# Side-chain changes in a nanobody against ribonuclease VapC

The target was ribonuclease VapC from Verrucomicrobiota.

Target sequence: MTLIDTSAWIEFFRRKGDPAIKQWVARLISAGEAAYCCPVGFELKVGARPQELSAIETGLSFATRLPVEPAIWDAAADRHRHLKQKGITVPSSDLLIALTAVQFRASLLCRDQHFELIRANTDLPELRIDYR

Starting nanobody, numbered sequentially rather than by an antibody scheme: QVQLVESVGGLVQPGDSLRLSCAASGPIDSKYVFAWFRQVPGKEREFVSHIIFSDIAEYADSVEGRFTISRDSAKRTVYLQMNTLAPEDTAAYYCAATGAGRRNLFRAKNYDSWGQGTLVTVSS

Computed backbone of the complex, before any changes:
Amino acid sequence: MTLIDTSAWIEFFRRKGDPAIKQWVARLISAGEAAYCCPVGFELKVGARPQELSAIETGLSFATRLPVEPAIWDAAADRHRHLKQKGITVPSSDLLIALTAVQFRASLLCRDQHFELIRANTDLPELRIDYR
Amino acid sequence: QVQLVESVGGLVQPGDSLRLSCAASGPIDSKYVFAWFRQVPGKEREFVSHIIFSDIAEYADSVEGRFTISRDSAKRTVYLQMNTLAPEDTAAYYCAATGAGRRNLFRAKNYDSWGQGTLVTVSS
Repeated sequence: MTLIDTSAWIEFFRRKGDPAIKQWVARLISAGEAAYCCPVGFELKVGARPQELSAIETGLSFATRLPVEPAIWDAAADRHRHLKQKGITVPSSDLLIALTAVQFRASLLCRDQHFELIRANTDLPELRIDYR
Repeated sequence: QVQLVESVGGLVQPGDSLRLSCAASGPIDSKYVFAWFRQVPGKEREFVSHIIFSDIAEYADSVEGRFTISRDSAKRTVYLQMNTLAPEDTAAYYCAATGAGRRNLFRAKNYDSWGQGTLVTVSS
């Protein structure tokens, strides 16, 4: 199972998105291995133009929706504070996404380098990152 | 409930082309996946191709490059263009459909609606 980040979903939905990401996401959907978490769904819908909402909802309906469990919120807050003390800033949603991927033993498909920073600086070696 | 009706197949020579169509009736939306499977007597139905989002297709290795699946949403029709046909392509061809969900779409068991099948024979 692969948790697909917002950045990769955007490339999949864009008409002129990265062809490699489009193919990778399509194969995950076809195999029944595509997932997203609630923060990703929120970001996609908030950022969508009205004419894009139907396509996004249809695409996400082929993927497993993963909840961000209550304990993940606390763990994300602790790790955000730790990163801040090191002078590292990442979006709070990226911590929720990364920890959810680890909890569900999912690989994370993304284009954002923030996830590598999270893995390297919060002792999260079990986070498997597929990107580009 | 979606209902599927395949076009008439045929008898063709090796190297010939044939186009199958599948007319769908009932409530169809962008969530539906359409597929072609084929079956040789005494064997399980095997995956040939499927199409999602009207333009994203997957193919079995044995047909990739020779077969093309397409969908015309206005006519509610799915097509299978079969080029460079060989005797090993001889089978009953089935149109299939399923709604959205987390499923392995390469597996026949995950499709809810089926056509009656149409015979394609590739001979000498």

All structures and outcomes here were computed, so statements about binding describe the quality of a predicted interface and were never checked by experiment.

## 1. Asn104Pro

The change Asn104Pro, in the binder's CDR3 loop, ranked lower than the starting design. Proline lay against target Ala31, as asparagine had. Nearby, binder Phe106 lost its contact with target Ser30, although binder Arg103 gained a hydrogen bond to the backbone of target Ile29. These mixed shifts did not clearly explain the result, but proline's rigid backbone may have suited the loop poorly.

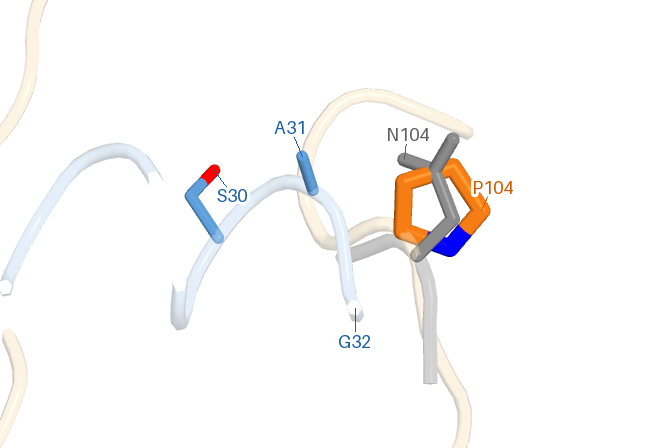
Asn104Pro near target Ser30, Ala31 and Gly32, with the old side chain in gray, the new one in orange and target residues in blue. Here and below, any dashes link polar atoms that lie close in one sampled model; a bond that most other predictions lack is treated as absent in the text.

## 2. Phe53Asp

Phe53Asp, in CDR2, was predicted to be harmful relative to the starting design. The phenylalanine ring had rested on a largely nonpolar patch formed by target Phe12, Thr58, Gly59 and Phe62. With aspartate, the binder could not be placed reliably. Burying a charge is costly without a partner to replace the surrounding water, which probably made aspartate a poor match here.

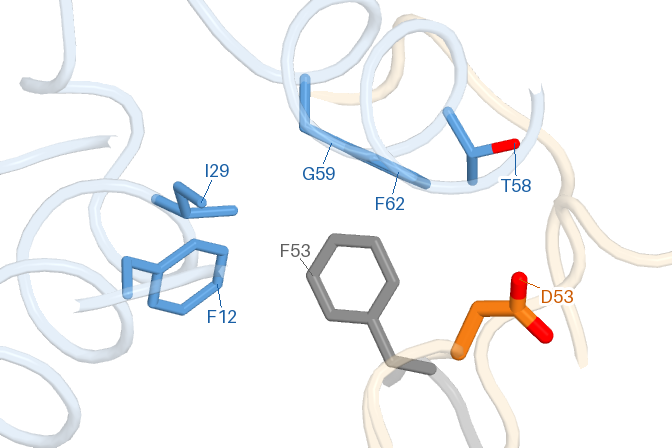
Phe53Asp with target Phe12, Ile29, Thr58, Gly59 and Phe62.

## 3. Phe106Ile

With Phe106Ile in CDR3, the nanobody was less likely to bind than the starting design, by the model. Phenylalanine had covered target Ser30 and Ala31, two small helical residues, and the variant's position on the target was uncertain. Isoleucine is also hydrophobic, so the broad face of a ring may have mattered more than nonpolar character alone.

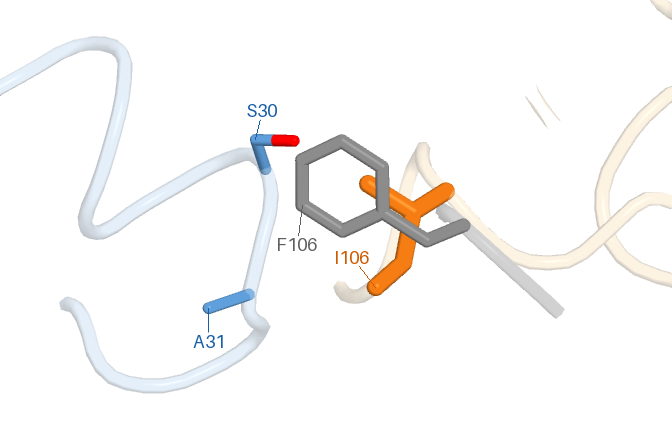
Phe106Ile beside target Ser30 and Ala31.

## 4. Ser30Asp/Phe106Trp

The pair Ser30Asp/Phe106Trp ranked below the starting design. Binder position 30, in CDR1, only grazed target Thr58 as either serine or aspartate. Tryptophan kept phenylalanine's contacts with target Ser30 and Ala31, but binder Asn104 lost its own contact with that alanine. The larger ring may have crowded its neighbor, though its effect could not be separated from that of the added charge.

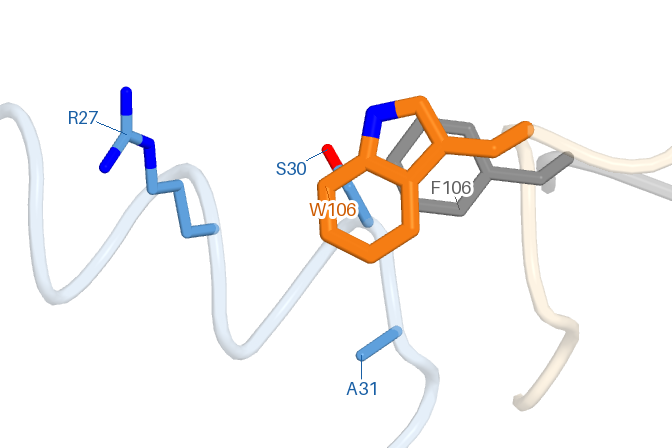
Phe106Trp with target Arg27, Ser30 and Ala31.

## 5. Ser30Leu

Ser30Leu in the binder was predicted to be harmless, ranking about level with the starting design, and was not kept. Serine had brushed target Thr58, and leucine made only glancing contact with Thr58 and Phe62. At this edge of the interface, a larger hydrophobic side chain probably buried too little surface to matter.

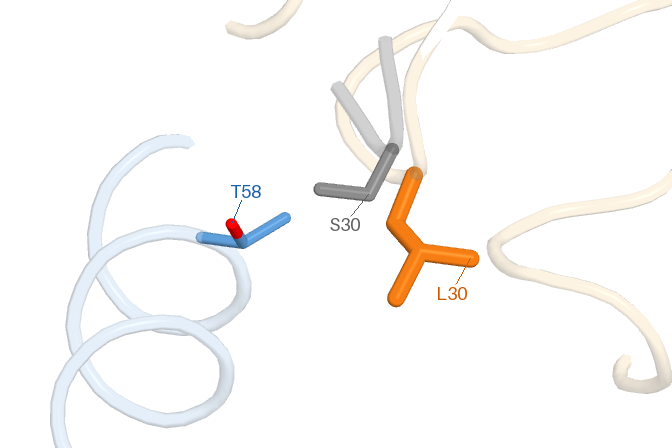
Binder change Ser30Leu near target Thr58.

## 6. Ile56Phe/Asn104Pro

Ile56Phe/Asn104Pro ranked far lower than the starting design. Binder Ile56, in CDR2, had leaned on target Phe12, and binder Asn104 on target Ala31. The variant gave no dependable arrangement from which to read new contacts. Since the proline alone had caused a smaller drop, the bulkier ring at position 56 may have added to the harm, at least in this combination.

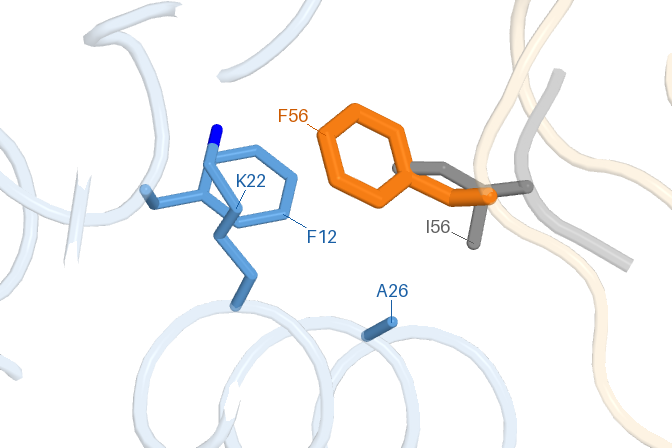
Ile56Phe with target Phe12, Lys22 and Ala26.

## 7. Ala100Gly

Ala100Gly, in CDR3, was predicted to be helpful, and this variant became the best design so far. Alanine's methyl group had pressed against target Phe62, which glycine scarcely reached. Binder Arg102 now met that ring, while binder Phe53 took over from Ile52 in contacting target Ile29. Removing the methyl group may have given the loop room or flexibility to settle around target Phe62, outweighing the direct contact it gave up.

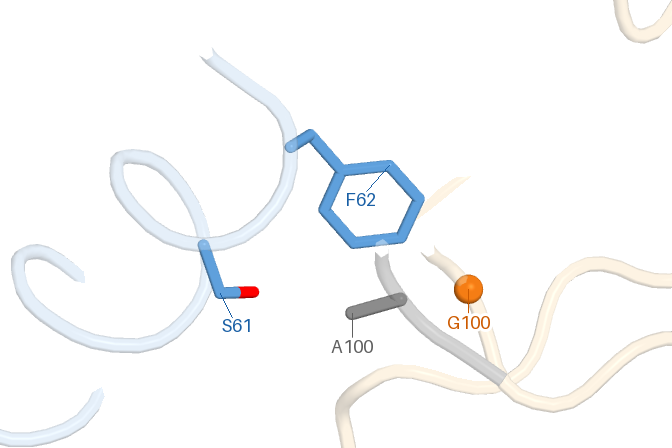
Ala100Gly beside target Ser61 and Phe62.

## 8. Phe53Ile

Added to the design carrying Gly100, Phe53Ile lowered the ranking. Isoleucine still touched target Phe12, Thr58, Gly59 and Phe62, but no longer reached Ile29. Elsewhere, binder Ile56 gained a contact with target Lys22. The smaller side chain preserved the nonpolar match that aspartate had lacked, yet in this setting it seemed to fill the patch less completely than the ring.

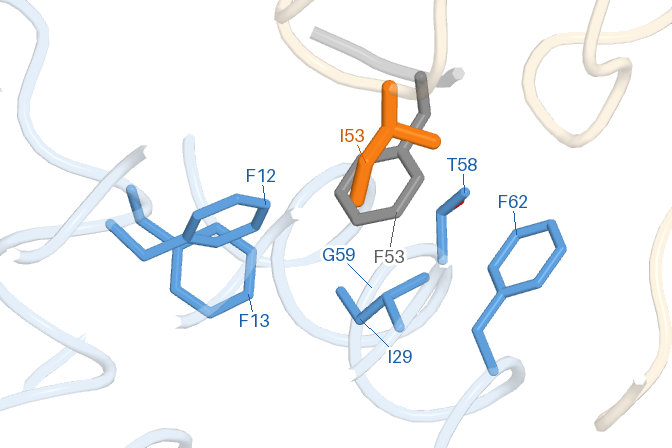
Phe53Ile among target Phe12, Phe13, Ile29, Thr58, Gly59 and Phe62.

## 9. Phe53Ile/Arg103Gly/Asn104Pro

By the model, Phe53Ile/Arg103Gly/Asn104Pro was less likely to bind than the best design so far. Binder Ile53 met target Phe12, Phe13 and Gly59, giving up the ring's contacts with Ile29, Thr58 and Phe62. Binder position 103 remained marginal, and Pro104 stayed against target Ala31.

Binder Ile52 and Ser54 gained contacts with target Phe12, while binder Arg102 lost target Phe62. Poorer coverage of Phe62 was one possible cause. Two of these changes had already ranked lower alone, so the result said little about Arg103Gly.

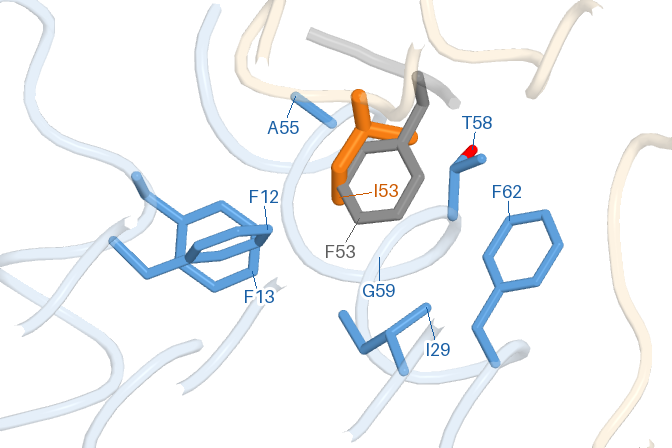
Phe53Ile with target residues including Phe12, Phe13, Gly59 and Phe62.

## 10. Ile52Trp

Ile52Trp, in CDR2, ranked below the best design so far. Isoleucine had sat against target Ala26, whereas tryptophan reached target Phe12, Ile29 and Phe62 and formed a hydrogen bond with Ser30. At the same time, binder Phe53 lost target Ile29 and Phe62, and binder His50 no longer nestled against target Ser30. The large indole apparently won its contacts by displacing neighbors that were already well placed.

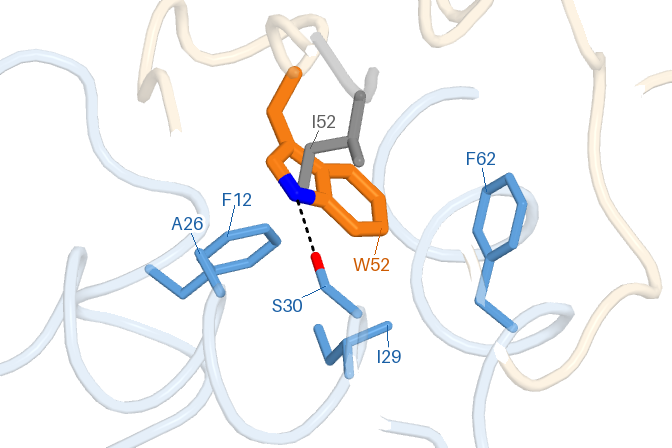
Ile52Trp with target Phe12, Ala26, Ile29, Ser30 and Phe62.

## 11. Arg102Thr/Arg103Gly

The CDR3 pair Arg102Thr/Arg103Gly ranked higher, and both changes joined Ala100Gly in the best design so far. Binder Arg102 had contacted target Phe62, Ala63 and Thr64, with a hydrogen bond to Thr64. Threonine kept only the packing against Ala63 and Thr64. Binder position 103 merely skimmed the target before and after.

Binder Gly101 regained a backbone hydrogen bond with target Ser61 that had been present at the start. In CDR2, Ser54 replaced Ile56 against target Phe12, and Ile56 met target Lys22. Shedding two long, charged side chains may have let the backbone seat better, but neither change could be credited alone.

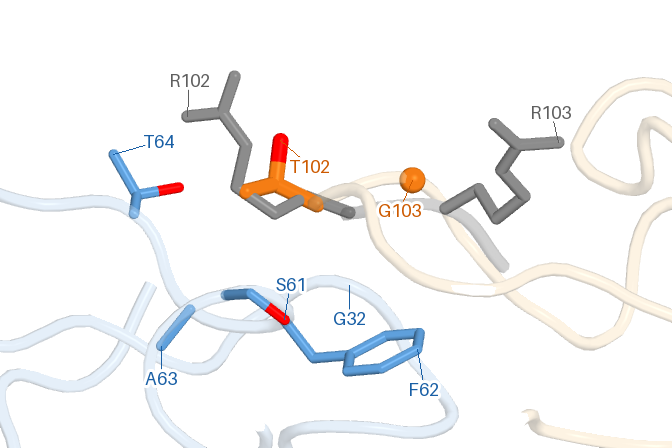
Arg102Thr/Arg103Gly near target Gly32, Ser61, Phe62, Ala63 and Thr64.

## 12. Glu58Ile/Phe106Tyr

Glu58Ile/Phe106Tyr left the ranking essentially unchanged from the best design so far and was not carried forward. In CDR2, Glu58 had formed a salt bridge with target Arg27, while isoleucine lay against Ala26 and Arg27. Binder Tyr106 preserved the ring's contacts with target Ser30 and Ala31, and binder Thr98 picked up target Phe62. The salt bridge thus appeared replaceable by nonpolar contact, although the two changes could have had offsetting effects.

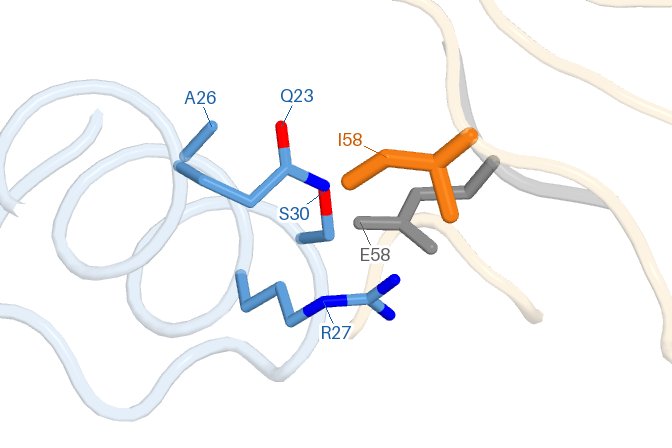
Glu58Ile with target Gln23, Ala26, Arg27 and Ser30.

## 13. Gly99Asp/Asn104Lys/Phe106Leu

Three CDR3 changes, Gly99Asp/Asn104Lys/Phe106Leu, were together predicted to be very harmful to the best design so far. Binder Gly99 had lain just within reach of target Ser61 and Phe62, while binder Asn104 and Phe106 had shared target Ala31. No trustworthy placement emerged for the variant. Losing the aromatic ring echoed Phe106Ile, but either new charge, or the loss of glycine's flexibility, could also have contributed.

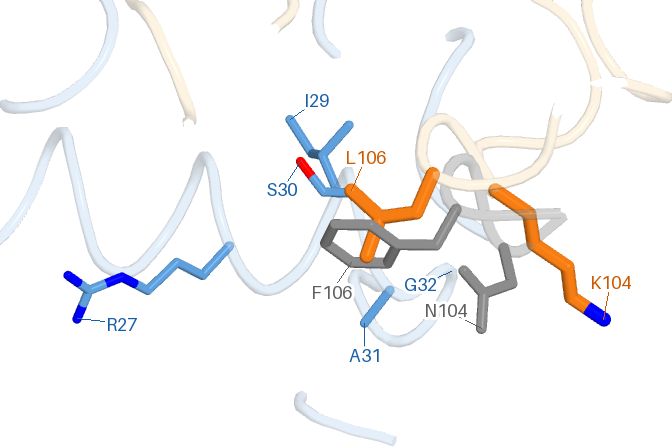
Asn104Lys/Phe106Leu with target Arg27, Ile29, Ser30, Ala31 and Gly32.

## 14. His50Gln/Thr102Ser

His50Gln/Thr102Ser fell far below the best design so far. At position 50 in CDR2, glutamine kept histidine's hydrogen bond to target Ser30 but lost its close packing there. Binder Ser102 touched target Ala63 and Thr64 just as threonine had, and binder Ser54 lost target Phe12. The histidine ring or the threonine methyl group may have helped shape the fit, but such modest contact differences did not explain so large a drop.

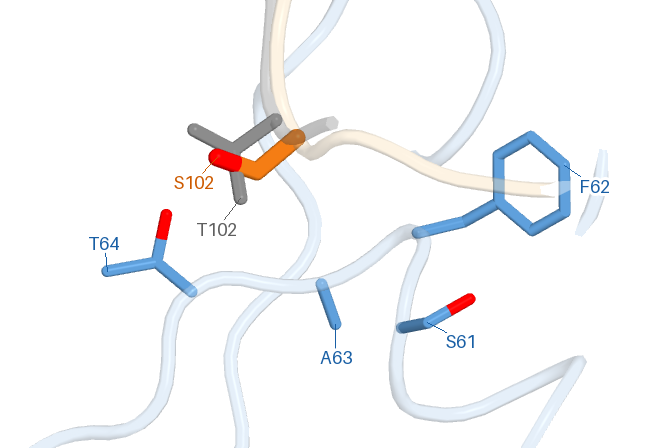
Thr102Ser beside target Ser61, Phe62, Ala63 and Thr64.

## 15. Ile56Pro/Glu58Lys

The model rated Ile56Pro/Glu58Lys much less likely to bind than the best design so far. Binder Ile56 had rested on target Lys22 and Ala26, and binder Glu58 had paired with target Arg27. The variant's placement was too uncertain to interpret. Lysine would have brought a positive charge toward that arginine, and proline could have distorted CDR2, so either or both might have been responsible.

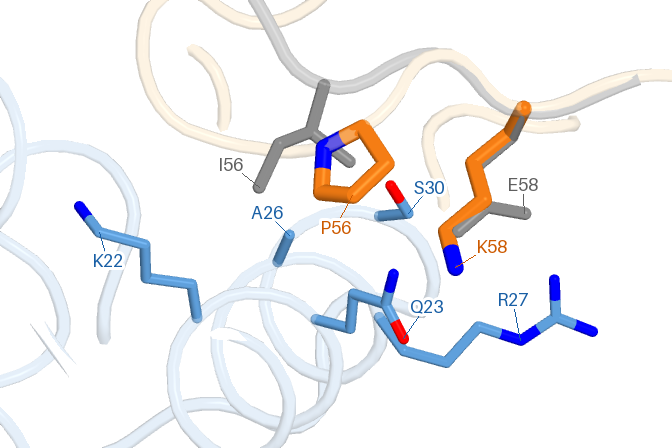
Ile56Pro/Glu58Lys laid onto the earlier design's pose, with target Lys22, Gln23, Ala26, Arg27 and Ser30.

## 16. Ile52Glu/Thr102Ser

Ile52Glu/Thr102Ser ranked much lower than the best design so far. Binder Ile52 had contacted target Ala26, and binder Thr102 had contacted target Ala63 and Thr64, but the variant could not be positioned with confidence. A carboxylate in the nonpolar surroundings of position 52 was a plausible liability. However, this variant shared Thr102Ser with variant 14, so the seemingly mild serine change could not be cleared.

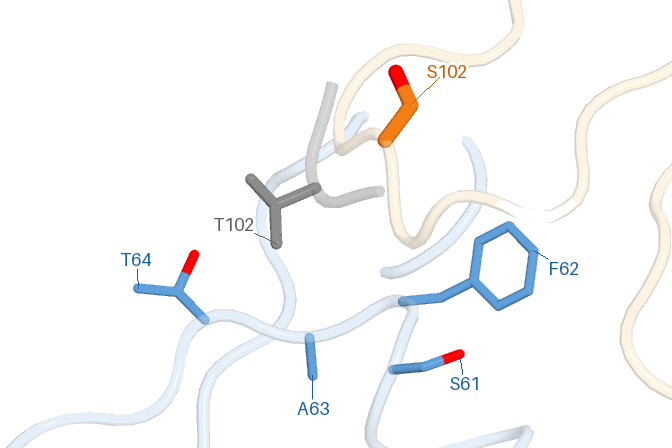
Thr102Ser laid onto the earlier design's pose, with target Ser61, Phe62, Ala63 and Thr64.

## 17. Phe53Ile/Glu58Phe/Gly101Asn

Phe53Ile/Glu58Phe/Gly101Asn was more likely to bind than the best design so far, by the model, and all three changes were kept. Binder Phe58 exchanged the salt bridge for contact along target Ala26, Arg27 and Ser30. In CDR3, Asn101 retained the backbone hydrogen bond with target Ser61 and added contact with Phe62. Binder Ile53 held target Phe12, Thr58, Gly59 and Phe62 but lost Ile29, and binder Thr102 lost target Thr64.

Phe53Ile had ranked lower alone in an earlier design. The new contacts at positions 58 and 101 may have outweighed that cost, or the altered surroundings may have suited isoleucine better.

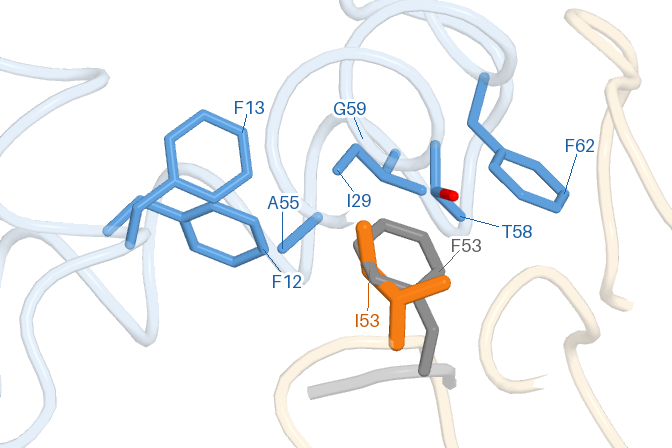
Phe53Ile with target residues including Phe12, Ile29, Thr58, Gly59 and Phe62.

## The final design and what the predictions favored

Variant 17 was the best overall, ranking far above the start with a confidently predicted interface. It carried Phe53Ile/Glu58Phe/Ala100Gly/Gly101Asn/Arg102Thr/Arg103Gly.

Final sequence: QVQLVESVGGLVQPGDSLRLSCAASGPIDSKYVFAWFRQVPGKEREFVSHIIISDIAFYADSVEGRFTISRDSAKRTVYLQMNTLAPEDTAAYYCAATGGNTGNLFRAKNYDSWGQGTLVTVSS

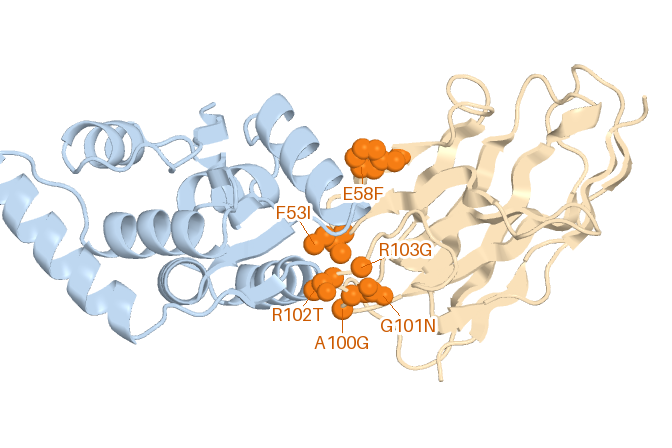
The whole final complex, with the target in pale blue, the binder in pale orange and side chains that differ from the start as orange spheres.

The predictions favored a binder that covered the target's helical surface with well-fitted nonpolar side chains. Binder Val33, Ile52 and a hydrophobic residue at 53 covered the patch around target Phe12 and Phe62, while binder Ile56 and Phe58 followed the helix from target Lys22 to Ser30. Around target Ser30 and Ala31, the preferred arrangement kept binder His50, Asn104 and a phenylalanine, or possibly tyrosine, at 106. In CDR3, the model favored glycine at 100 and the compact Thr102/Gly103 pair, with backbone hydrogen bonds from binder Asn101 to target Ser61 and from binder Leu105 to target Ser30.

The predictions argued against aspartate at binder position 53, tryptophan at 52, proline at 104 and isoleucine at 106. Glutamine at 50, glutamate at 52, phenylalanine or proline at 56, lysine at 58, new charges at 99 and 104, and serine at 102 were suspect too, though tested only in combinations. Overall, the model preferred side chains that kept new charge off the nonpolar patch and left room for their neighbors.